Q: What stands out at this site on bacterial GDP-mannose pyrophosphatase?

A: A leucine on a target helix, a greasy spot among charged and polar neighbours. All structures and binding effects here are computed, not measured in a laboratory.

Q: The target sequence is: MSDPLAETMLSTETVFNGRLLHVNRDTVRLPNGHETGREYIVHPGAVLVIPVLDDGRLVFERQFRYPLGKSFIELPAGKIDPKEDPLVTGQRELLEETGYTAREWQAVTQLHPCIGYSNEVIHVYLARGLQAGDHRRDEDETLEVFTLSLEEAMQKVMKGEITDAKTVIALFWADKLLQA

The starting minibinder is: SEEAMKEADAEAQELLDDFAAYAKAVEDKGEVTDEDYAEFKAFFREMAKYLAKFPESDRIHDLGQEMHVLRKRAKR

The predicted pose of the binder on its target:
Amino acid sequence: MSDPLAETMLSTETVFNGRLLHVNRDTVRLPNGHETGREYIVHPGAVLVIPVLDDGRLVFERQFRYPLGKSFIELPAGKIDPKEDPLVTGQRELLEETGYTAREWQAVTQLHPCIGYSNEVIHVYLARGLQAGDHRRDEDETLEVFTLSLEEAMQKVMKGEITDAKTVIALFWADKLLQA
Amino acid sequence: SEEAMKEADAEAQELLDDFAAYAKAVEDKGEVTDEDYAEFKAFFREMAKYLAKFPESDRIHDLGQEMHVLRKRAKR
Repeated sequence: MSDPLAETMLSTETVFNGRLLHVNRDTVRLPNGHETGREYIVHPGAVLVIPVLDDGRLVFERQFRYPLGKSFIELPAGKIDPKEDPLVTGQRELLEETGYTAREWQAVTQLHPCIGYSNEVIHVYLARGLQAGDHRRDEDETLEVFTLSLEEAMQKVMKGEITDAKTVIALFWADKLLQA
Repeated sequence: SEEAMKEADAEAQELLDDFAAYAKAVEDKGEVTDEDYAEFKAFFREMAKYLAKFPESDRIHDLGQEMHVLRKRAKR
């Protein structure tokens, strides 16, 4: 039996195709037979990494987010390239953004950040056995990459200092998974 | 297999050697174009495939770290 709440696509139109945003508008038929529009962002998917150092600290980034005009504390994350396996995305984004590589990877969960207007899926991994060279202390890179204990990160979540949704969700998963 | 990992180690070394030559050229010209950023991404994607397939290889991890250092230098 199909989902009785399902809406049926009747037509689709790309209404914006930018460098970042790809927006469609579909005409759909509702379960009651009425027709209406559905606008949404088409997204390739993303990976978020929880990179755990041998001493238990986590690797974070600080990034400026132009739409909100300020910097946010985030776990490493990035978009999946065409036909790229999410695990490959995780290794690539971790290396590109932080300079770390990781030997052990655990799939944690998938999450949907914006189900009302996007088909984005974020694949969350926990990574261990991290390796990085001495470049961790470069001024330019240390301004973007830093570490916190899980306890410190959770305190920042409770105080509203970490508010990025995917990072907050991943930290609650990490809090559950790393408590022995 | 251990044989497959040895082959991957050698291929990743060739990838790094190619990247080192490319990164040196970018460093020498003194600017990073949009095309150069696309090429950097492509090199890192290929290295990430080796990292994902053989996460136990010390050599591939060292090569990935060296690639990261070379990219930083070329972008300065």

How do they meet?

A: The binder's second helix lies against the target helix bearing that leucine, Leu95, and its third reaches the loops beyond. The binder has 76 residues, so higher numbers always belong to the target. Each round changes the incumbent, the best design so far.

Q: Binder Lys49, in the second helix, rests on target Val88. Is Lys49Glu predicted to weaken or strengthen binding?

A: To weaken it greatly. Glu49 still touches Val88, but binder Arg45 loses its salt bridge to Asp81. Negative charge may be unwelcome near the acidic Asp81 and Glu84.

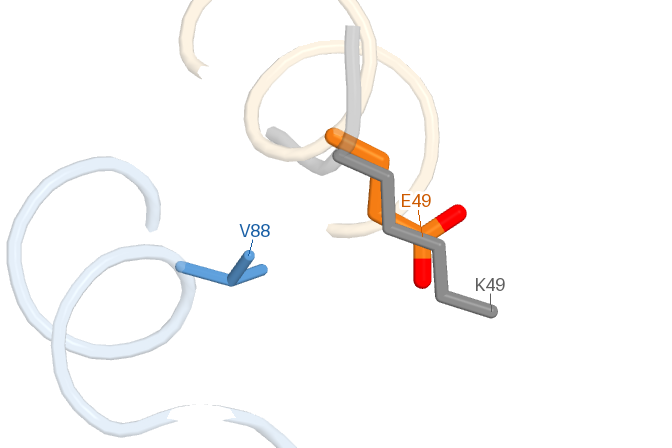
Lys49Glu beside Val88, with the old side chain gray, the new orange and target residues blue. Throughout, dashed lines are the polar contacts of just the one model drawn; some don't hold up in repeat predictions, and the text doesn't count them.

Q: Binder Gln65, in the third helix, hydrogen-bonds to Thr101 and the backbones of Gly99 and Gln131. Comment on whether Gln65Asn favours binding.

A: It favours predicted binding and becomes the incumbent. Asn65 keeps both backbone bonds, trades Thr101 for the Gln131 side chain and adds contact with Gly133. The shorter amide probably fits these loops more snugly.

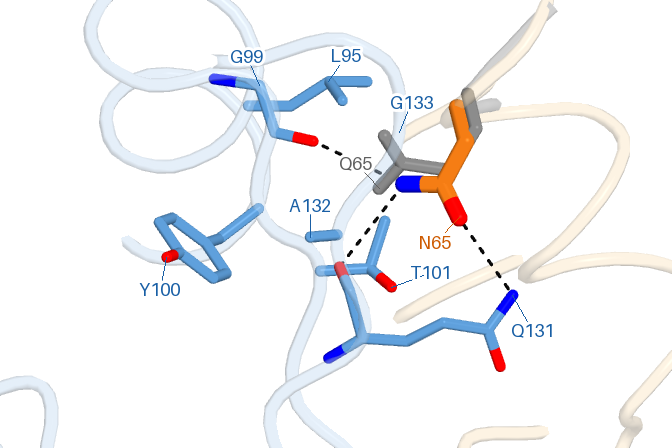
Gln65Asn among Gly99, Thr101, Gln131 and Gly133.

Q: In that helix, Gly64 grazes target Leu95, His68 touches Leu95, Glu96 and Gly99, and Arg71 bonds to Glu96's backbone. Does Gly64Arg + His68Arg + Arg71Met make a better binder?

A: No, a far worse one in prediction, with no reliable pose. Two arginines may crowd Leu95, though the changes cannot be separated.

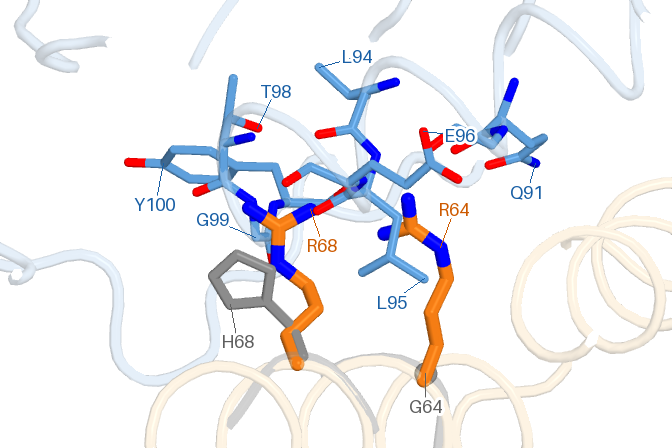
Gly64Arg and His68Arg near Leu95 and Glu96, laid onto the earlier pose.

Q: Asn65 bonds to target Gly99 and Gln131. Does Asn65Phe weaken or strengthen binding?

A: Predicted binding weakens sharply. The binder shifts, and Phe65 lands on His135 and Arg136. The ring cannot make the amide's hydrogen bonds and is probably too bulky.

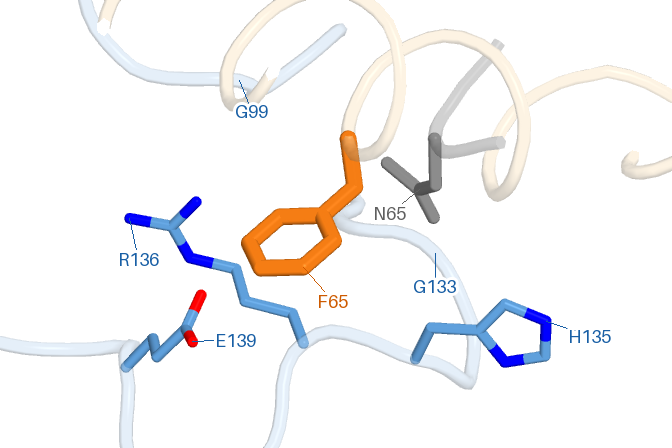
Asn65Phe near His135 and Arg136, with the old binder laid onto the new pose.

Q: Ala48 sits against target Gln91 and Arg92, loop residue Pro55 against Arg103, and Lys72 against Asp138. Is Ala48Asp + Pro55Glu + Lys72His favourable?

A: It strongly disfavours predicted binding, and no dependable pose emerges. Burying a charge at position 48 is one possible cause.

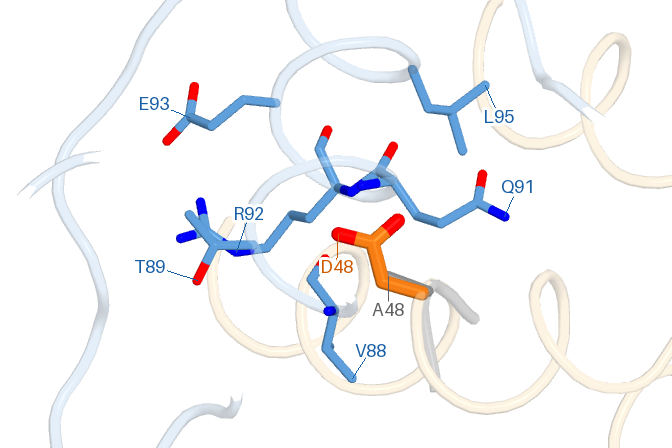
Ala48Asp near Gln91 and Arg92, laid onto the earlier pose.

Q: Lys75, ending the third helix, forms a salt bridge with target Asp140. Does Lys75Arg improve the binder?

A: No, it is predicted to be about the same, so Lys75 stays. Arginine keeps the bridge, suggesting either positive side chain serves.

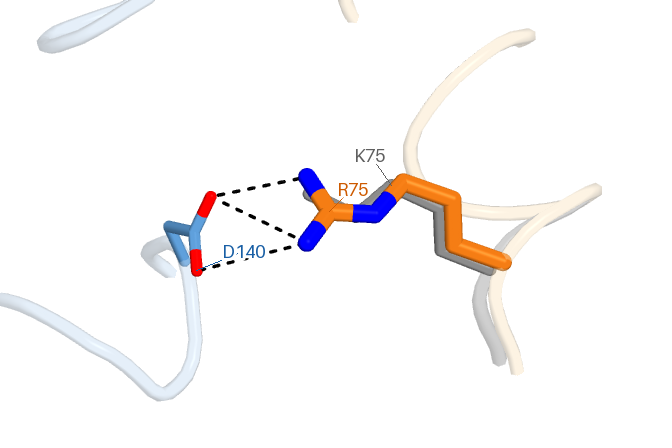
Lys75Arg beside Asp140.

Q: Lys49 touches target Val88, while His61 and Asp62 in the third helix hydrogen-bond to Thr101 and Gln131 respectively. Does Lys49His + His61Tyr + Asp62Tyr weaken or strengthen binding?

A: It weakens predicted binding greatly, leaving the placement uncertain. Adjacent tyrosines may overfill this polar patch, but no single change can be blamed yet.

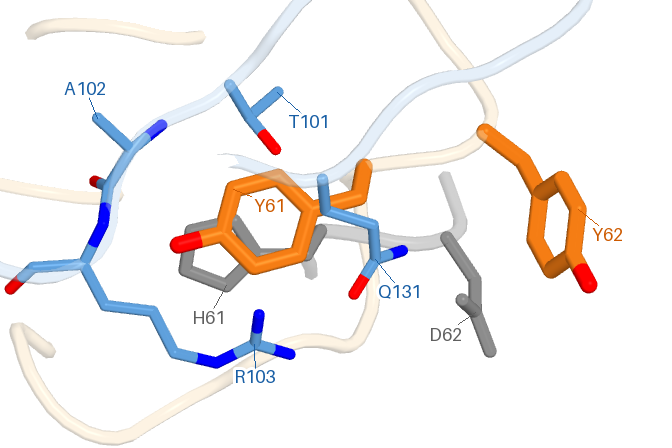
His61Tyr and Asp62Tyr near Thr101 and Gln131, laid onto the earlier pose.

Q: Ala48 meets target Gln91 and Arg92, Asp58 pairs with Arg103, and His68 lies on Leu95. Comment on Ala48Gly + Asp58Pro + His68Asn.

A: It heavily disfavours predicted binding, with no trustworthy pose. Glycine and proline can destabilize helices, and proline cannot form the salt bridge, so there are several suspects.

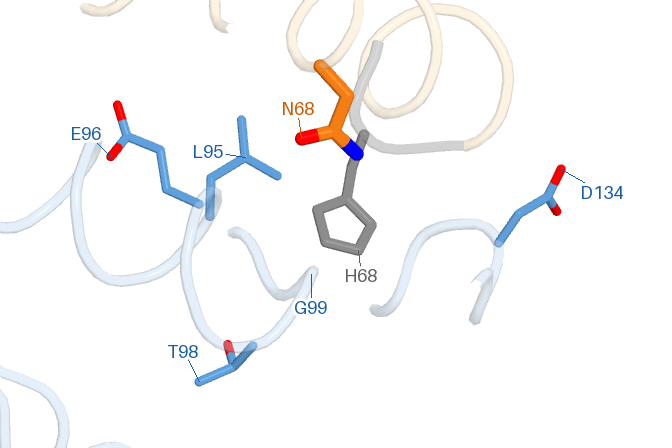
His68Asn near Leu95, Glu96 and Gly99.

Q: Lys41 and Arg45, in the second helix, both pair with target Asp81, and Asn65 bonds to the loops. Does Lys41Tyr + Arg45Tyr + Asn65Arg make a better binder?

A: No, the prediction is far worse. Both tyrosines pack on Arg92, but the salt bridges go, and Arg65 only skims the target. Losing the loop bonds plausibly contributes.

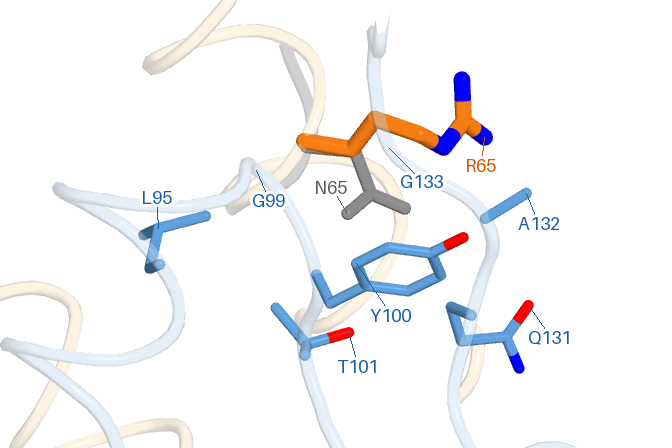
Asn65Arg near Leu95, Ala132 and Gly133.

Q: Asp62 hydrogen-bonds to target Gln131. Does Asp62Leu weaken or strengthen binding?

A: It weakens it, by prediction. Leu62 hardly reaches Gln131 and cannot replace the bond, so a polar group seems useful here.

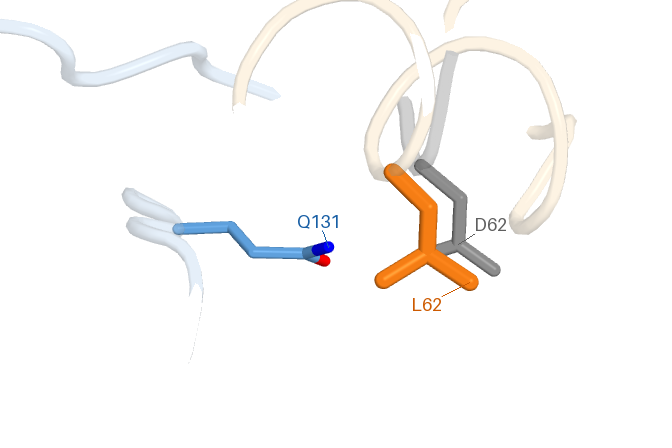
Asp62Leu beside Gln131.

Q: Arg45 pairs with target Asp81 and leans on Glu84 and Arg92. Does Arg45Thr favour or disfavour binding?

A: Neither in prediction, so Arg45 stays. Thr45 only brushes those residues. The bridge appears dispensable, perhaps because binder Lys41 also pairs with Asp81, so its loss alone is unlikely to explain the Lys49Glu result.

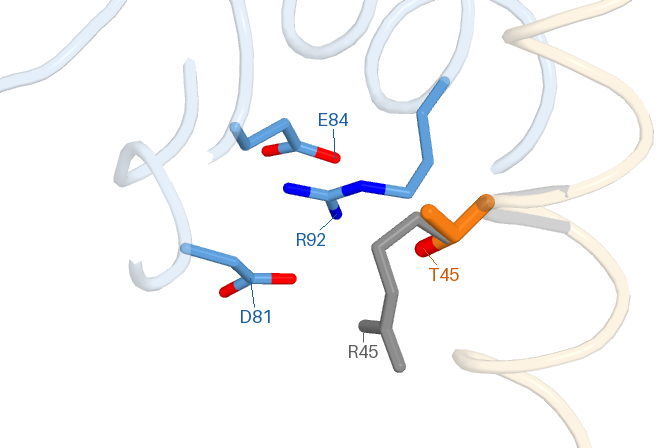
Arg45Thr near Asp81, Glu84 and Arg92.

Q: Met5, in the first helix, has no lasting target contact, Lys41 pairs with Asp81 near Arg92, and Asn65 bonds to the loops. Is Met5Glu + Lys41Arg + Asn65Gln an improvement?

A: No, it is predicted to be far worse, without a credible pose. Gln65 was tolerated at the start, so the other changes probably contribute, though contacts don't explain how.

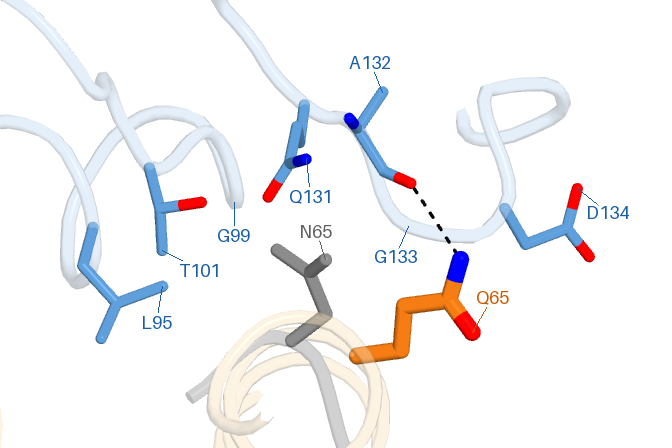
Asn65Gln near Gly99, Thr101 and Gln131.

Q: Ala52 touches target Leu87 and Val88, loop residue Glu56 has no regular partner, and His68 lies on Leu95, Glu96 and Gly99. Does Ala52Val + Glu56Lys + His68Phe weaken or strengthen binding?

A: It strengthens predicted binding, and all three enter the incumbent. Val52 keeps alanine's partners, Lys56 stays free, and Phe68 adds Thr98 and His135. Fuller nonpolar packing is a likely reason, though no change earns the credit alone.

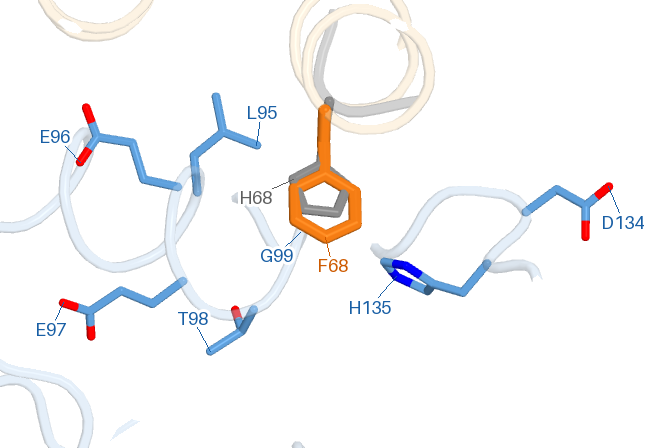
His68Phe among Leu95, Glu96, Thr98, Gly99 and His135.

Q: In the second helix, Asp34 pairs with target Arg19 and Leu51 touches Gln91 and Thr101, while Asn65 bonds to the loops. Comment on Asp34Lys + Leu51Tyr + Asn65His.

A: It strongly disfavours predicted binding. Tyr51 adds Leu95, and His65 makes hydrogen bonds but misses Gly99's backbone. Lys34 now faces a like charge in target Arg19, and that repulsion may share the blame.

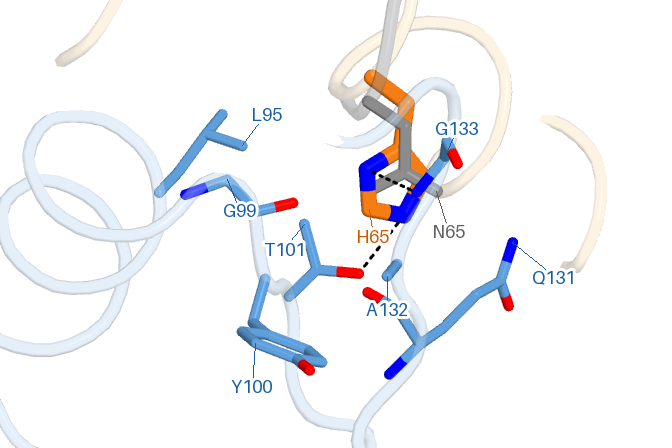
Asn65His near Gly99, Thr101, Gln131 and Gly133.

Q: His61 bonds to target Thr101 and packs along Ala102 and Arg103. Does His61Lys make a better binder?

A: No, a much worse one as modelled. Lys61 loses the Thr101 bond and brings positive charge close to Arg103, both probably costly.

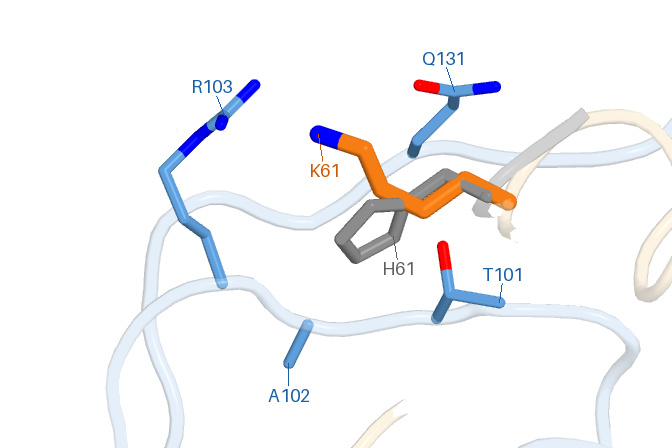
His61Lys near Thr101, Arg103 and Gln131.

Q: The binder's C-terminal Arg76 has no persistent target contact. Does Arg76Lys weaken or strengthen binding?

A: Neither; predicted binding is steady, and Arg76 stays. Lysine finds no partner either, which probably explains it.

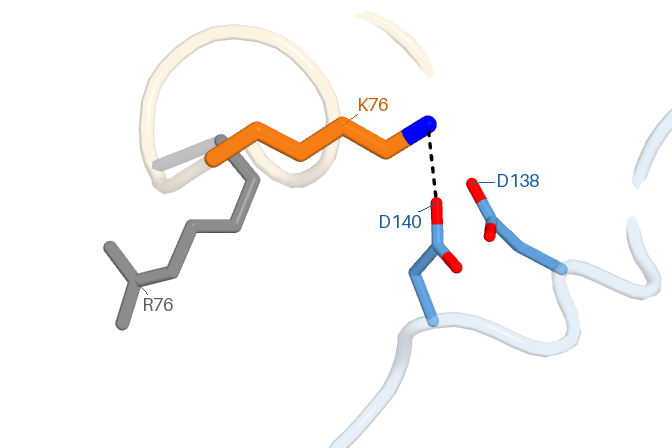
Arg76Lys near Asp138 and Asp140.

Q: Back at His61 and its bond to target Thr101, does His61Tyr alone favour binding?

A: It greatly disfavours predicted binding. Tyr61 keeps the packing and bonds to Ala102's backbone but, like lysine, loses the Thr101 bond. Histidine's compact ring seems suited to making it.

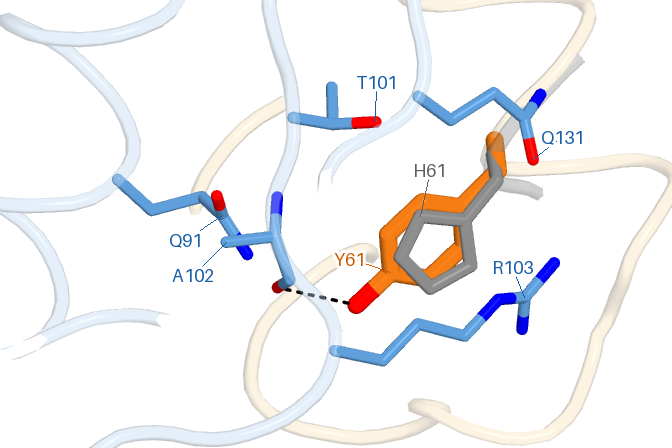
His61Tyr near Thr101, Ala102 and Arg103.

Q: Which design is best overall?

A: The one carrying Ala52Val + Glu56Lys + Gln65Asn + His68Phe, predicted to be far better than the start, with a confidently modelled interface.

Its sequence is: SEEAMKEADAEAQELLDDFAAYAKAVEDKGEVTDEDYAEFKAFFREMAKYLVKFPKSDRIHDLGNEMFVLRKRAKR

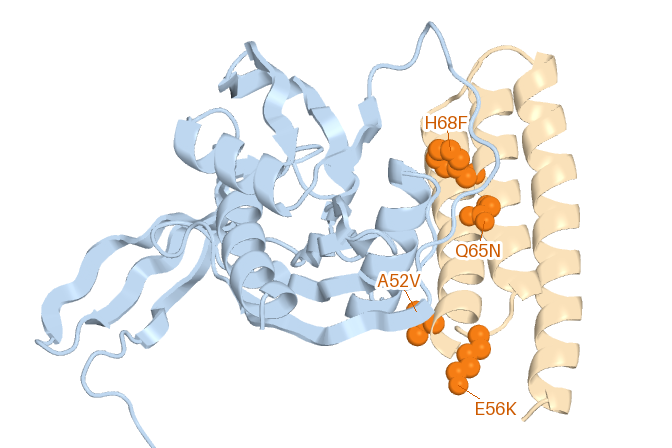
The final complex, target pale blue and binder pale orange, with side chains that differ from the start as orange spheres.

Q: What does this target want from a binder?

A: The predictions favour precise polar contacts beside nonpolar packing. Binder His61 bonds to target Thr101, Asp62 to Gln131, and the short amide of Asn65 to Gly99 and Gln131. Binder Phe44 and Phe68 cover Leu95, while Val52 meets Leu87 and Val88, although those three are never tested singly.

Around them, the best design keeps a small Ala48 and matches charges, with Asp34 facing target Arg19, Lys41 facing Asp81 and Asp58 facing Arg103. Positions 45, 75 and 76 tolerate the changes tried. The predictions argue against glutamate at 49, lysine or tyrosine at 61, leucine at 62 and a bulky nonpolar ring at 65.